# Shaping a minibinder against a CopG-family protein

Our target was a ribbon-helix-helix protein of the CopG family from Acidobacteriaceae, or possibly one domain of it.

Target sequence: MRVLPNTETRTLEDRLSRSKSRPARAYVAQARVTGPEQHELESAARRQGKALSEWARDVLLREARHSSGDAVFTELIATRMLMVNLLKPLALGEKVSPAWITEAMTMVRKEKHKAAQEVMQQYTQAAGKE

We began with a 79-residue minibinder: SEFEERLRRRFDDQFELVRFLRDPEVKNDPADLAELRRKLKRLFDLDLDDEGVKRIVAGIPSTDFDALEAAYRAAKRAR

This is the structural model for those sequences.
Amino acid sequence: MRVLPNTETRTLEDRLSRSKSRPARAYVAQARVTGPEQHELESAARRQGKALSEWARDVLLREARHSSGDAVFTELIATRMLMVNLLKPLALGEKVSPAWITEAMTMVRKEKHKAAQEVMQQYTQAAGKE
Amino acid sequence: SEFEERLRRRFDDQFELVRFLRDPEVKNDPADLAELRRKLKRLFDLDLDDEGVKRIVAGIPSTDFDALEAAYRAAKRAR
């Protein structure tokens, strides 16, 4: 006497299929990694309870979107860059003309996002090394 | 985050130092110069002697910091 698999299993499959009916993930973003790197990435995903592929997708998208992230922090860094670029010539006895200020503001506008990312990375690494 | 708040506080200290230097009542007291030199090194990584600090103090009144103050105000307040 043996009970055949019933249609209730198909109902559960329907719920899983609904999750699978999201927009297709037709592309792969990938990089080759070493064995130790693979282990490190797998451990990070496991700590968050995620499969490696889902974790990696989340991290890559977060990083891609982070470049437009905290606008307030980026403007604070831009203001700091401008202050330093004004204080240095003053310390040398040079006059800071309006044209110089305009050039400094233009340079800061171009570099502020990269500078903000570098500053955040530095403080994150310093805080995490202990 | 806690370190982000520390960075914002450090930024406030930097701006407050610049505002202090713009105050026309700032004097060239030797004790003030030594303190300003230490603050400029700590906050801006500028390694100055007393003459460099005096040059900054002398040059700031003729420097247009309006754009800097506007940027600071915008960064501090939600808009």

The site lay mainly on the target's helices, where hydrophobic side chains mingle with polar ones such as E75, R80 and K88. Every structure here was predicted, and every verdict on binding was computed from those structures rather than measured. The starting design, our first lead, could not be placed reliably on the target.

## Trial 1: L40R and F65A

With L40R and F65A, the binder was predicted to bind less readily. Helix 2 gained a charge and helix 4 lost an aromatic ring, but neither design had a dependable pose to explain the decline. We kept the starting design.

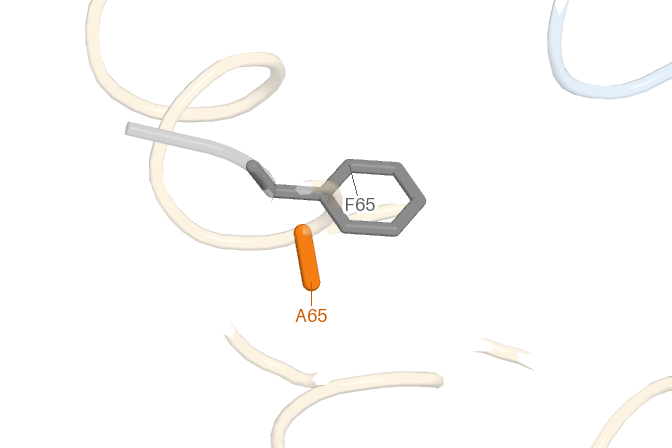
F65A, with the old binder laid onto the new pose and no target residue near enough to draw; close-ups show old side chains gray, new ones orange and target residues blue. Dashes in these pictures mark polar contacts in a single prediction; a bond that most other predictions lack is treated as absent in the text.

## Trial 2: F3L and L46K

With F3L and L46K in place, the binder appeared in the model to underperform the current lead. One shrank a side chain in helix 1, and the other put a charge in the loop after helix 2. Placement stayed uncertain, and the pair was dropped.

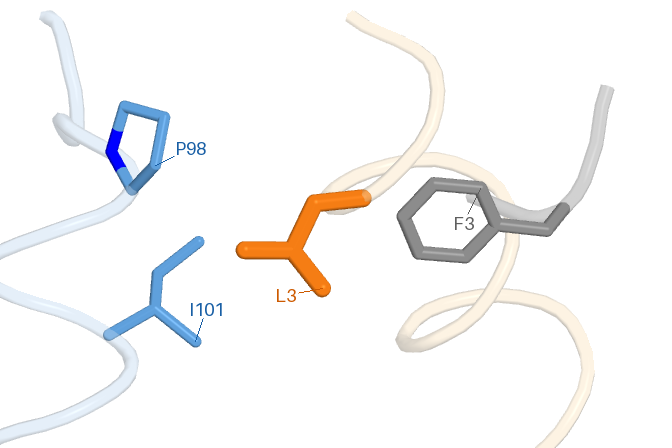
F3L near target P98 and I101, with the old binder laid onto the new pose.

## Trial 3: R8K and L40K

Our model suggested that R8K and L40K hindered recognition. The first preserved a positive charge in helix 1, while the second added one to helix 2. With no trustworthy contacts to interpret, we stayed with the start.

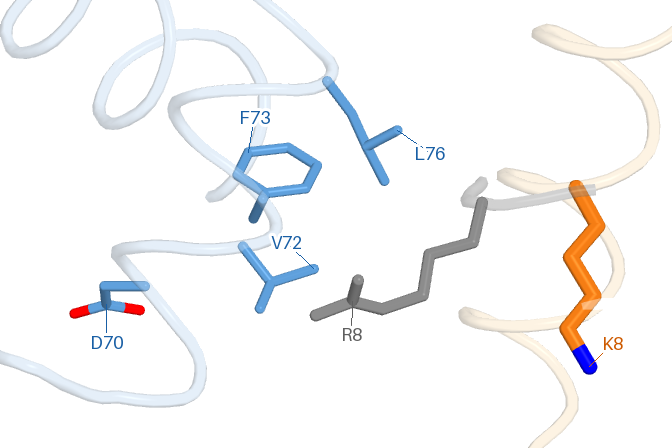
R8K beside target D70, V72, F73 and L76.

## Trial 4: L40Y and I56M

For the L40Y and I56M variant, predicted binding deteriorated. A bulky ring in helix 2 and a flexible methionine in helix 3 still left the binder without a clear position, so neither was kept.

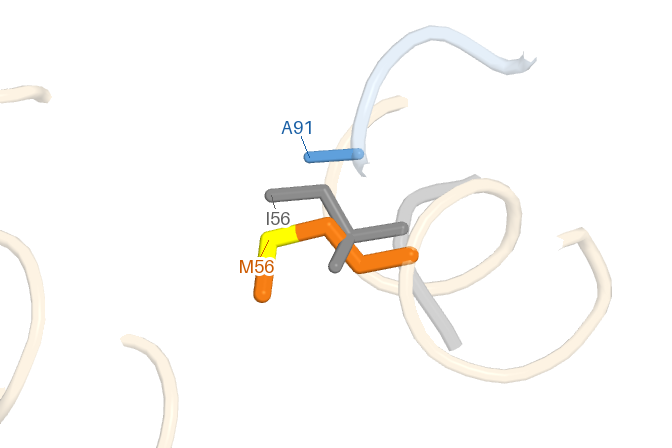
I56M near target A91, with the old binder laid onto the new pose.

## Trial 5: F11L and L68I

Given F11L and L68I, the binder was expected to bind more readily. A credible pose emerged, with L11 in helix 1 resting against target L76, T79 and R80, and the binder's I68 in helix 4 against target L82 and L86. Medium-sized aliphatic side chains plausibly fitted this leucine-rich surface, although we could not divide the credit. This became the current lead.

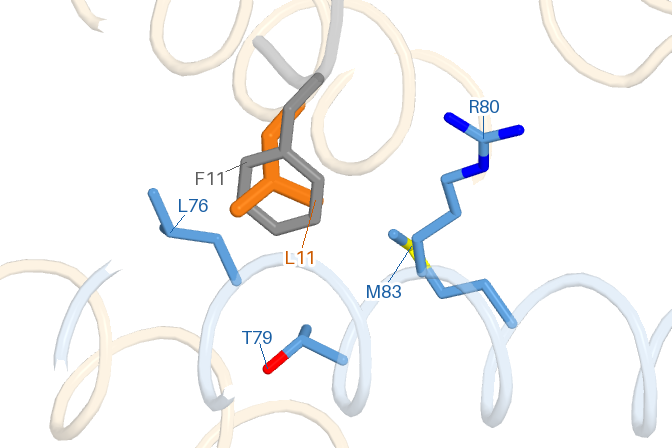
F11L among target L76, T79, R80 and M83.

## Trial 6: D64F and A75I

With D64F and A75I, both in helix 4, the modelled binder roughly matched the current lead. D64 had only grazed target I101, whereas phenylalanine reached target L86 and L87. Isoleucine met target E75, just as alanine had. The pose shifted, bringing binder L17 onto target M83 but taking binder F15 off it, among other exchanges. Gains and losses perhaps cancelled, and the lead stood.

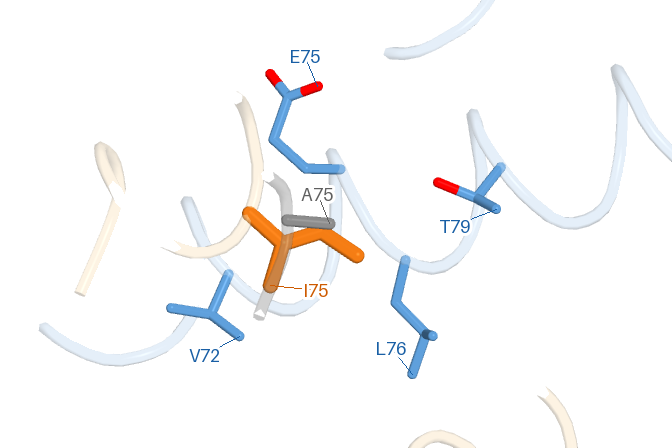
A75I beside target V72, E75, L76 and T79.

## Trial 7: F44L and A75P

Our model suggested that F44L and A75P weakened recognition. In helix 2, F44 had covered target M83, V84 and L87, while the binder's A75 had met target E75. The variant could no longer be placed reliably. Proline lacks the backbone hydrogen a helix needs and may have disrupted helix 4, so this said little about leucine at 44. We discarded the pair.

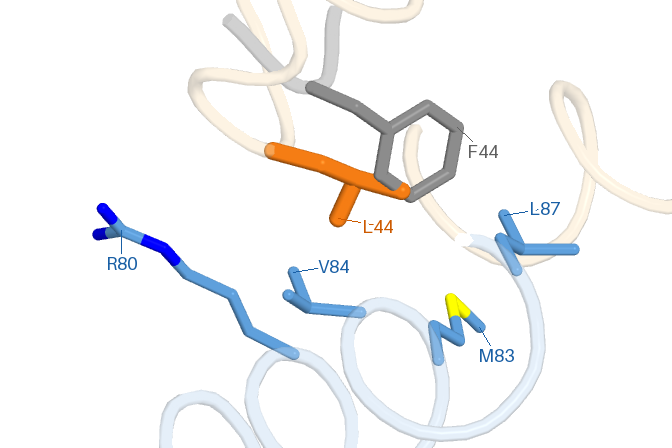
F44L facing target R80, M83, V84 and L87.

## Trial 8: G59A and T63F

For the G59A and T63F variant, predicted binding deteriorated sharply. G59 in helix 3 had brushed target L90, and T63 in helix 4 had nestled against target L86 and V96. Enlarging both may have crowded that corner, since the pose became uncertain. The current lead remained.

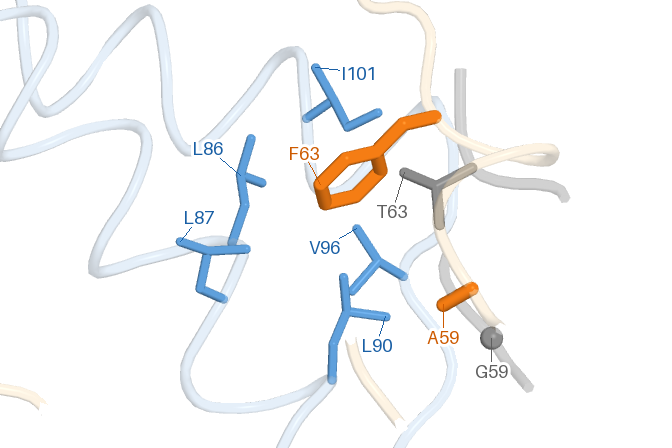
T63F and G59A near target L86, L87, L90, V96 and I101.

## Trial 9: G52A and D64A

Carrying G52A and D64A, the binder was predicted to bind far more readily. In helix 3, alanine turned glycine's glancing contact with target A91 into real packing. In helix 4, alanine did the same against target I101. Alanine favors helices, and losing a carboxylate beside a hydrophobic residue may also have helped.

The pose shifted too. Binder E4 gained a hydrogen bond to target S68, while binder F3 left target Y123. Neither substitution could claim the gain alone, and both entered the current lead.

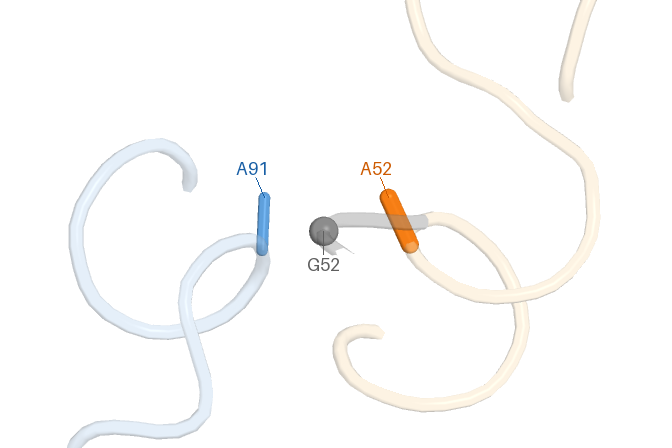
G52A next to target A91.

## Trial 10: L11Y and L40K

With L11Y and L40K in place, the modelled binder fell far short of the current lead. L11 had leaned on target L76, and L40 had just reached target L87. The variant had no dependable pose. An aromatic ring may be too bulky at 11, consistent with the start's phenylalanine, but lysine could also have disturbed helix 2. Neither was kept.

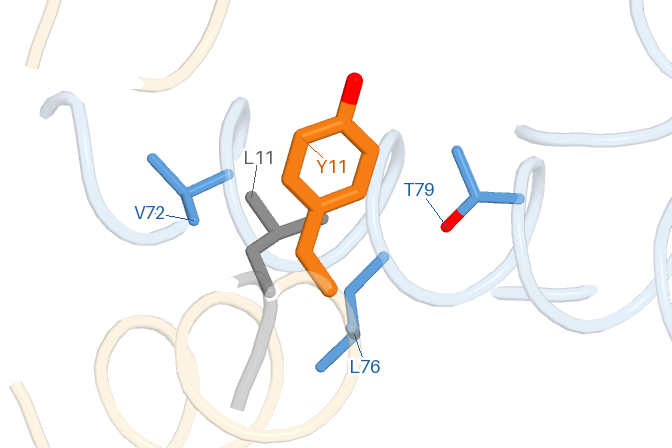
L11Y near target V72, L76 and T79, with the variant laid onto the earlier pose.

## Trial 11: R55I and I68Y

Our model suggested that R55I and I68Y hindered recognition. R55 in helix 3 had hydrogen-bonded to the backbone of target A91, whereas isoleucine merely skimmed that area. Tyrosine at 68 kept isoleucine's contact with target M83 and added T79, but binder A52 lost its hold on target A91. A looser grip at that helix end may have outweighed the additions, and we kept the lead.

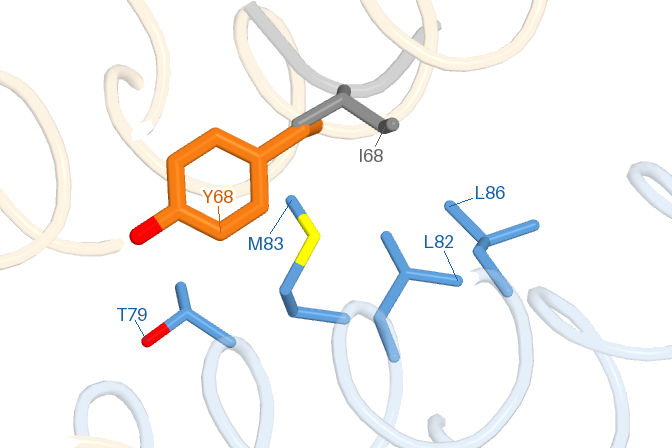
I68Y beside target T79, L82, M83 and L86.

## Trial 12: E4K and D45S

For the E4K and D45S variant, predicted binding was essentially unchanged. Lysine in helix 1 stayed against target G69 but lost glutamate's hydrogen bond to target S68. In the loop, serine formed a hydrogen bond to target R80, which aspartate had scarcely reached. One polar contact seemingly paid for another, and the lead stood.

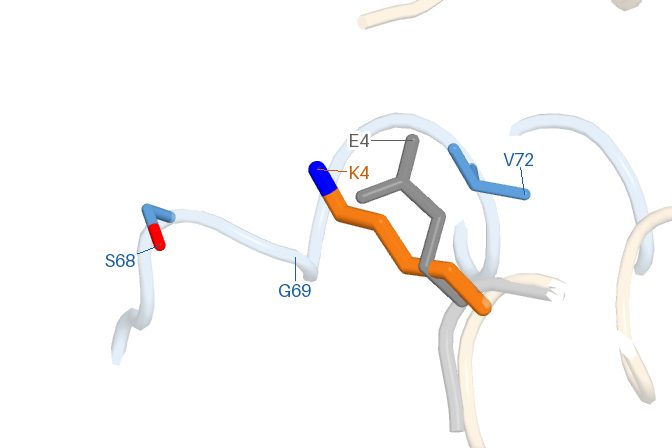
E4K near target S68, G69 and V72.

## Trial 13: L40M and I56H

With L40M and I56H, the binder was expected to bind far less readily. L40 had been marginal against target L87, but I56 had fitted among target L87, L90 and A91. A polar ring probably suited that hydrophobic patch poorly, though methionine may have contributed. The pose became unreliable, and we dropped both.

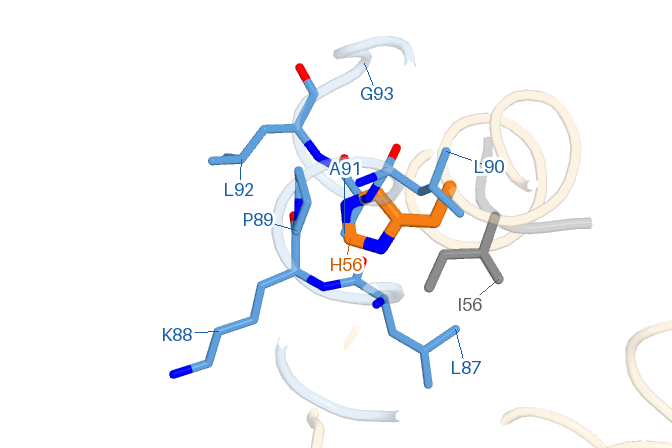
I56H near target L87, L90 and A91, with the variant laid onto the earlier pose.

## Trial 14: D45N and I56K

With D45N and I56K in place, the modelled binder greatly underperformed the current lead and lost its defined position. D45 had made little contact with target R80, and serine had been tolerated there. The likelier cause was lysine bringing a charge into the hydrophobic patch that I56 had filled. The lead was unchanged.

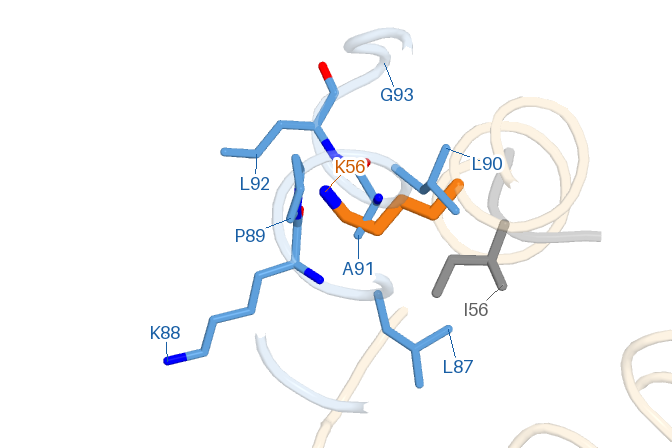
I56K near target L87, K88, L90 and A91, with the variant laid onto the earlier pose.

## Trial 15: I68T and A78Q

Our model suggested that I68T and A78Q severely hindered recognition. Threonine gave up isoleucine's contact with target M83 and hydrogen-bonded to target T79 instead. Near the binder's tail, A78 had touched target A71, but glutamine found no lasting partner. The pose shifted, and binder E4 left target S68 and G69. The new hydrogen bond apparently could not repay the lost packing, so we discarded the pair.

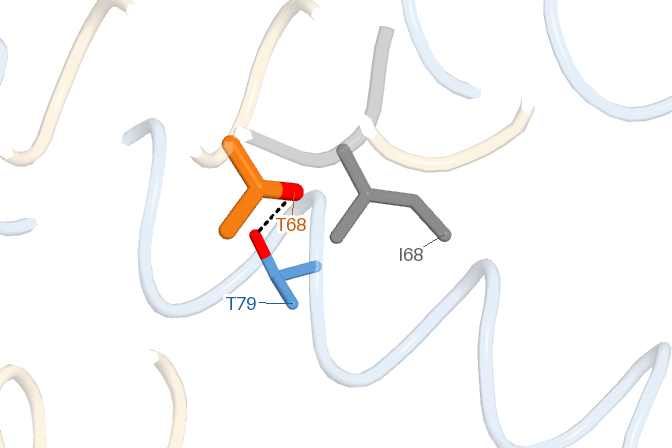
I68T beside target T79, with the old binder laid onto the new pose.

## Trial 16: L7F and A75M

For the L7F and A75M variant, predicted binding deteriorated greatly. L7 in helix 1 had touched target G69, V72 and F73, while phenylalanine met target F73 and L76. Methionine at 75 added target V72 to alanine's contact with E75. Elsewhere, binder R8 left target V72, and binder R10 approached the like-charged target R80. Repulsion may have mattered, but the contacts did not fully explain so large a fall. We kept the lead.

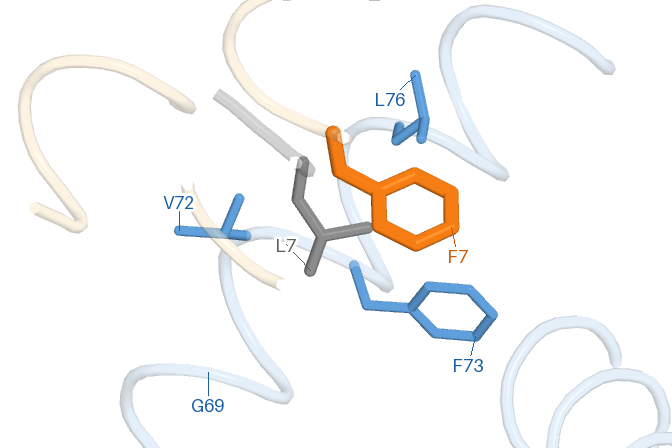
L7F among target G69, V72, F73 and L76.

## Trial 17: L46M and I56P

Given L46M and I56P, the binder was predicted to bind much less readily. L46 had rested on target L87 and K88, next to the patch held by I56, and the variant had no reliable placement. Proline plausibly distorted helix 3 while removing isoleucine's packing, though methionine's share was unknown. Neither was carried forward.

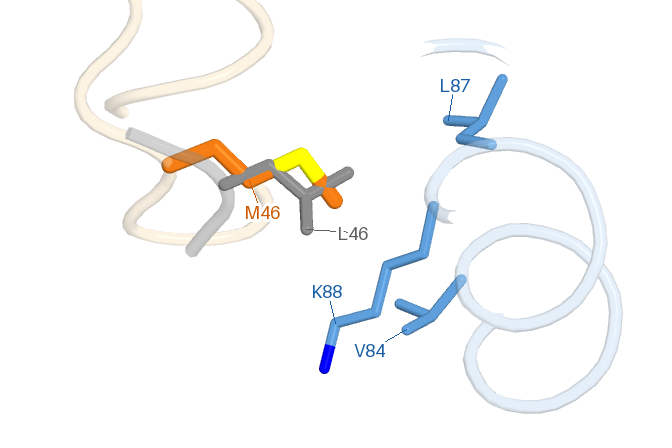
L46M near target V84, L87 and K88, with the variant laid onto the earlier pose.

## Trial 18: L7Q and F44L

With L7Q and F44L in place, the binder appeared in the model to outbind the current lead. Glutamine left target G69 and V72 to lie against F73 and L76. Leucine preserved phenylalanine's packing with target R80, M83 and V84, though not its backbone hydrogen bond to R80.

Phenylalanine at 7 had found the same partners as glutamine, so the gain may have come from elsewhere. Binder F3 reached target F73, Q14 reached target L76, and R10 hydrogen-bonded to target Y123. We kept both substitutions, and leucine's success here supported our suspicion of proline in trial 7.

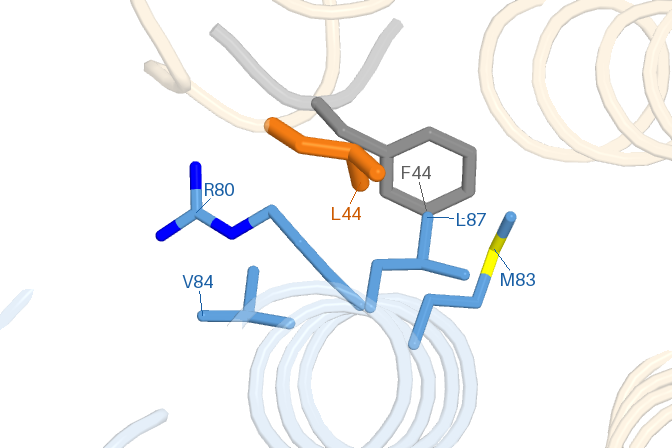
F44L against target R80, M83, V84 and L87.

## What this target wants

That design was the best overall, with a confident modelled interface and far better predicted binding than the start. It carried L7Q, F11L, F44L, G52A, D64A and L68I.

Final sequence: SEFEERQRRRLDDQFELVRFLRDPEVKNDPADLAELRRKLKRLLDLDLDDEAVKRIVAGIPSTAFDAIEAAYRAAKRAR

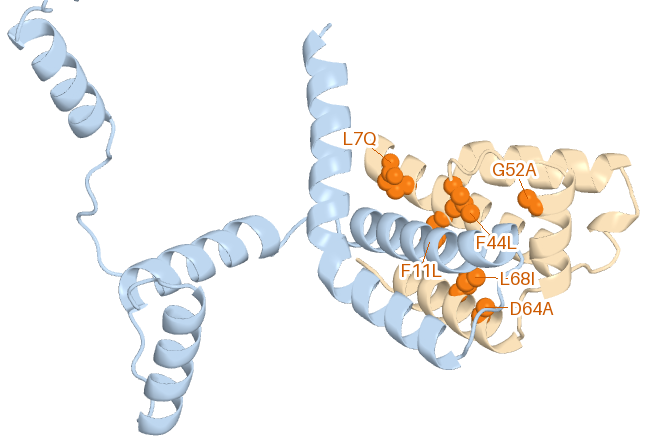
The final complex, with the target pale blue, the binder pale orange and side chains changed from the start as orange spheres.

The predictions favored medium-sized aliphatic side chains along the target's hydrophobic face: binder L11 on target L76, L44 on M83 and V84, I68 on M83 and L86, and I56 among L87, L90 and A91. They also favored alanine at binder positions 52 and 64, although A64 ended without a direct contact.

Polar groups served best at the edges, with binder R55 bonding to the backbone of target A91 and R10 to target Y123. Binder F3 and Q7 covered target F73, while positions 4 and 45 seemed more forgiving.

The predictions argued against proline within helices, polar or charged replacements for I56, threonine or tyrosine at 68, aromatic rings at 11, and enlarging 59 and 63 together. Every variant that replaced L40 also fared worse. Because substitutions always came in pairs, each of these preferences remains an inference.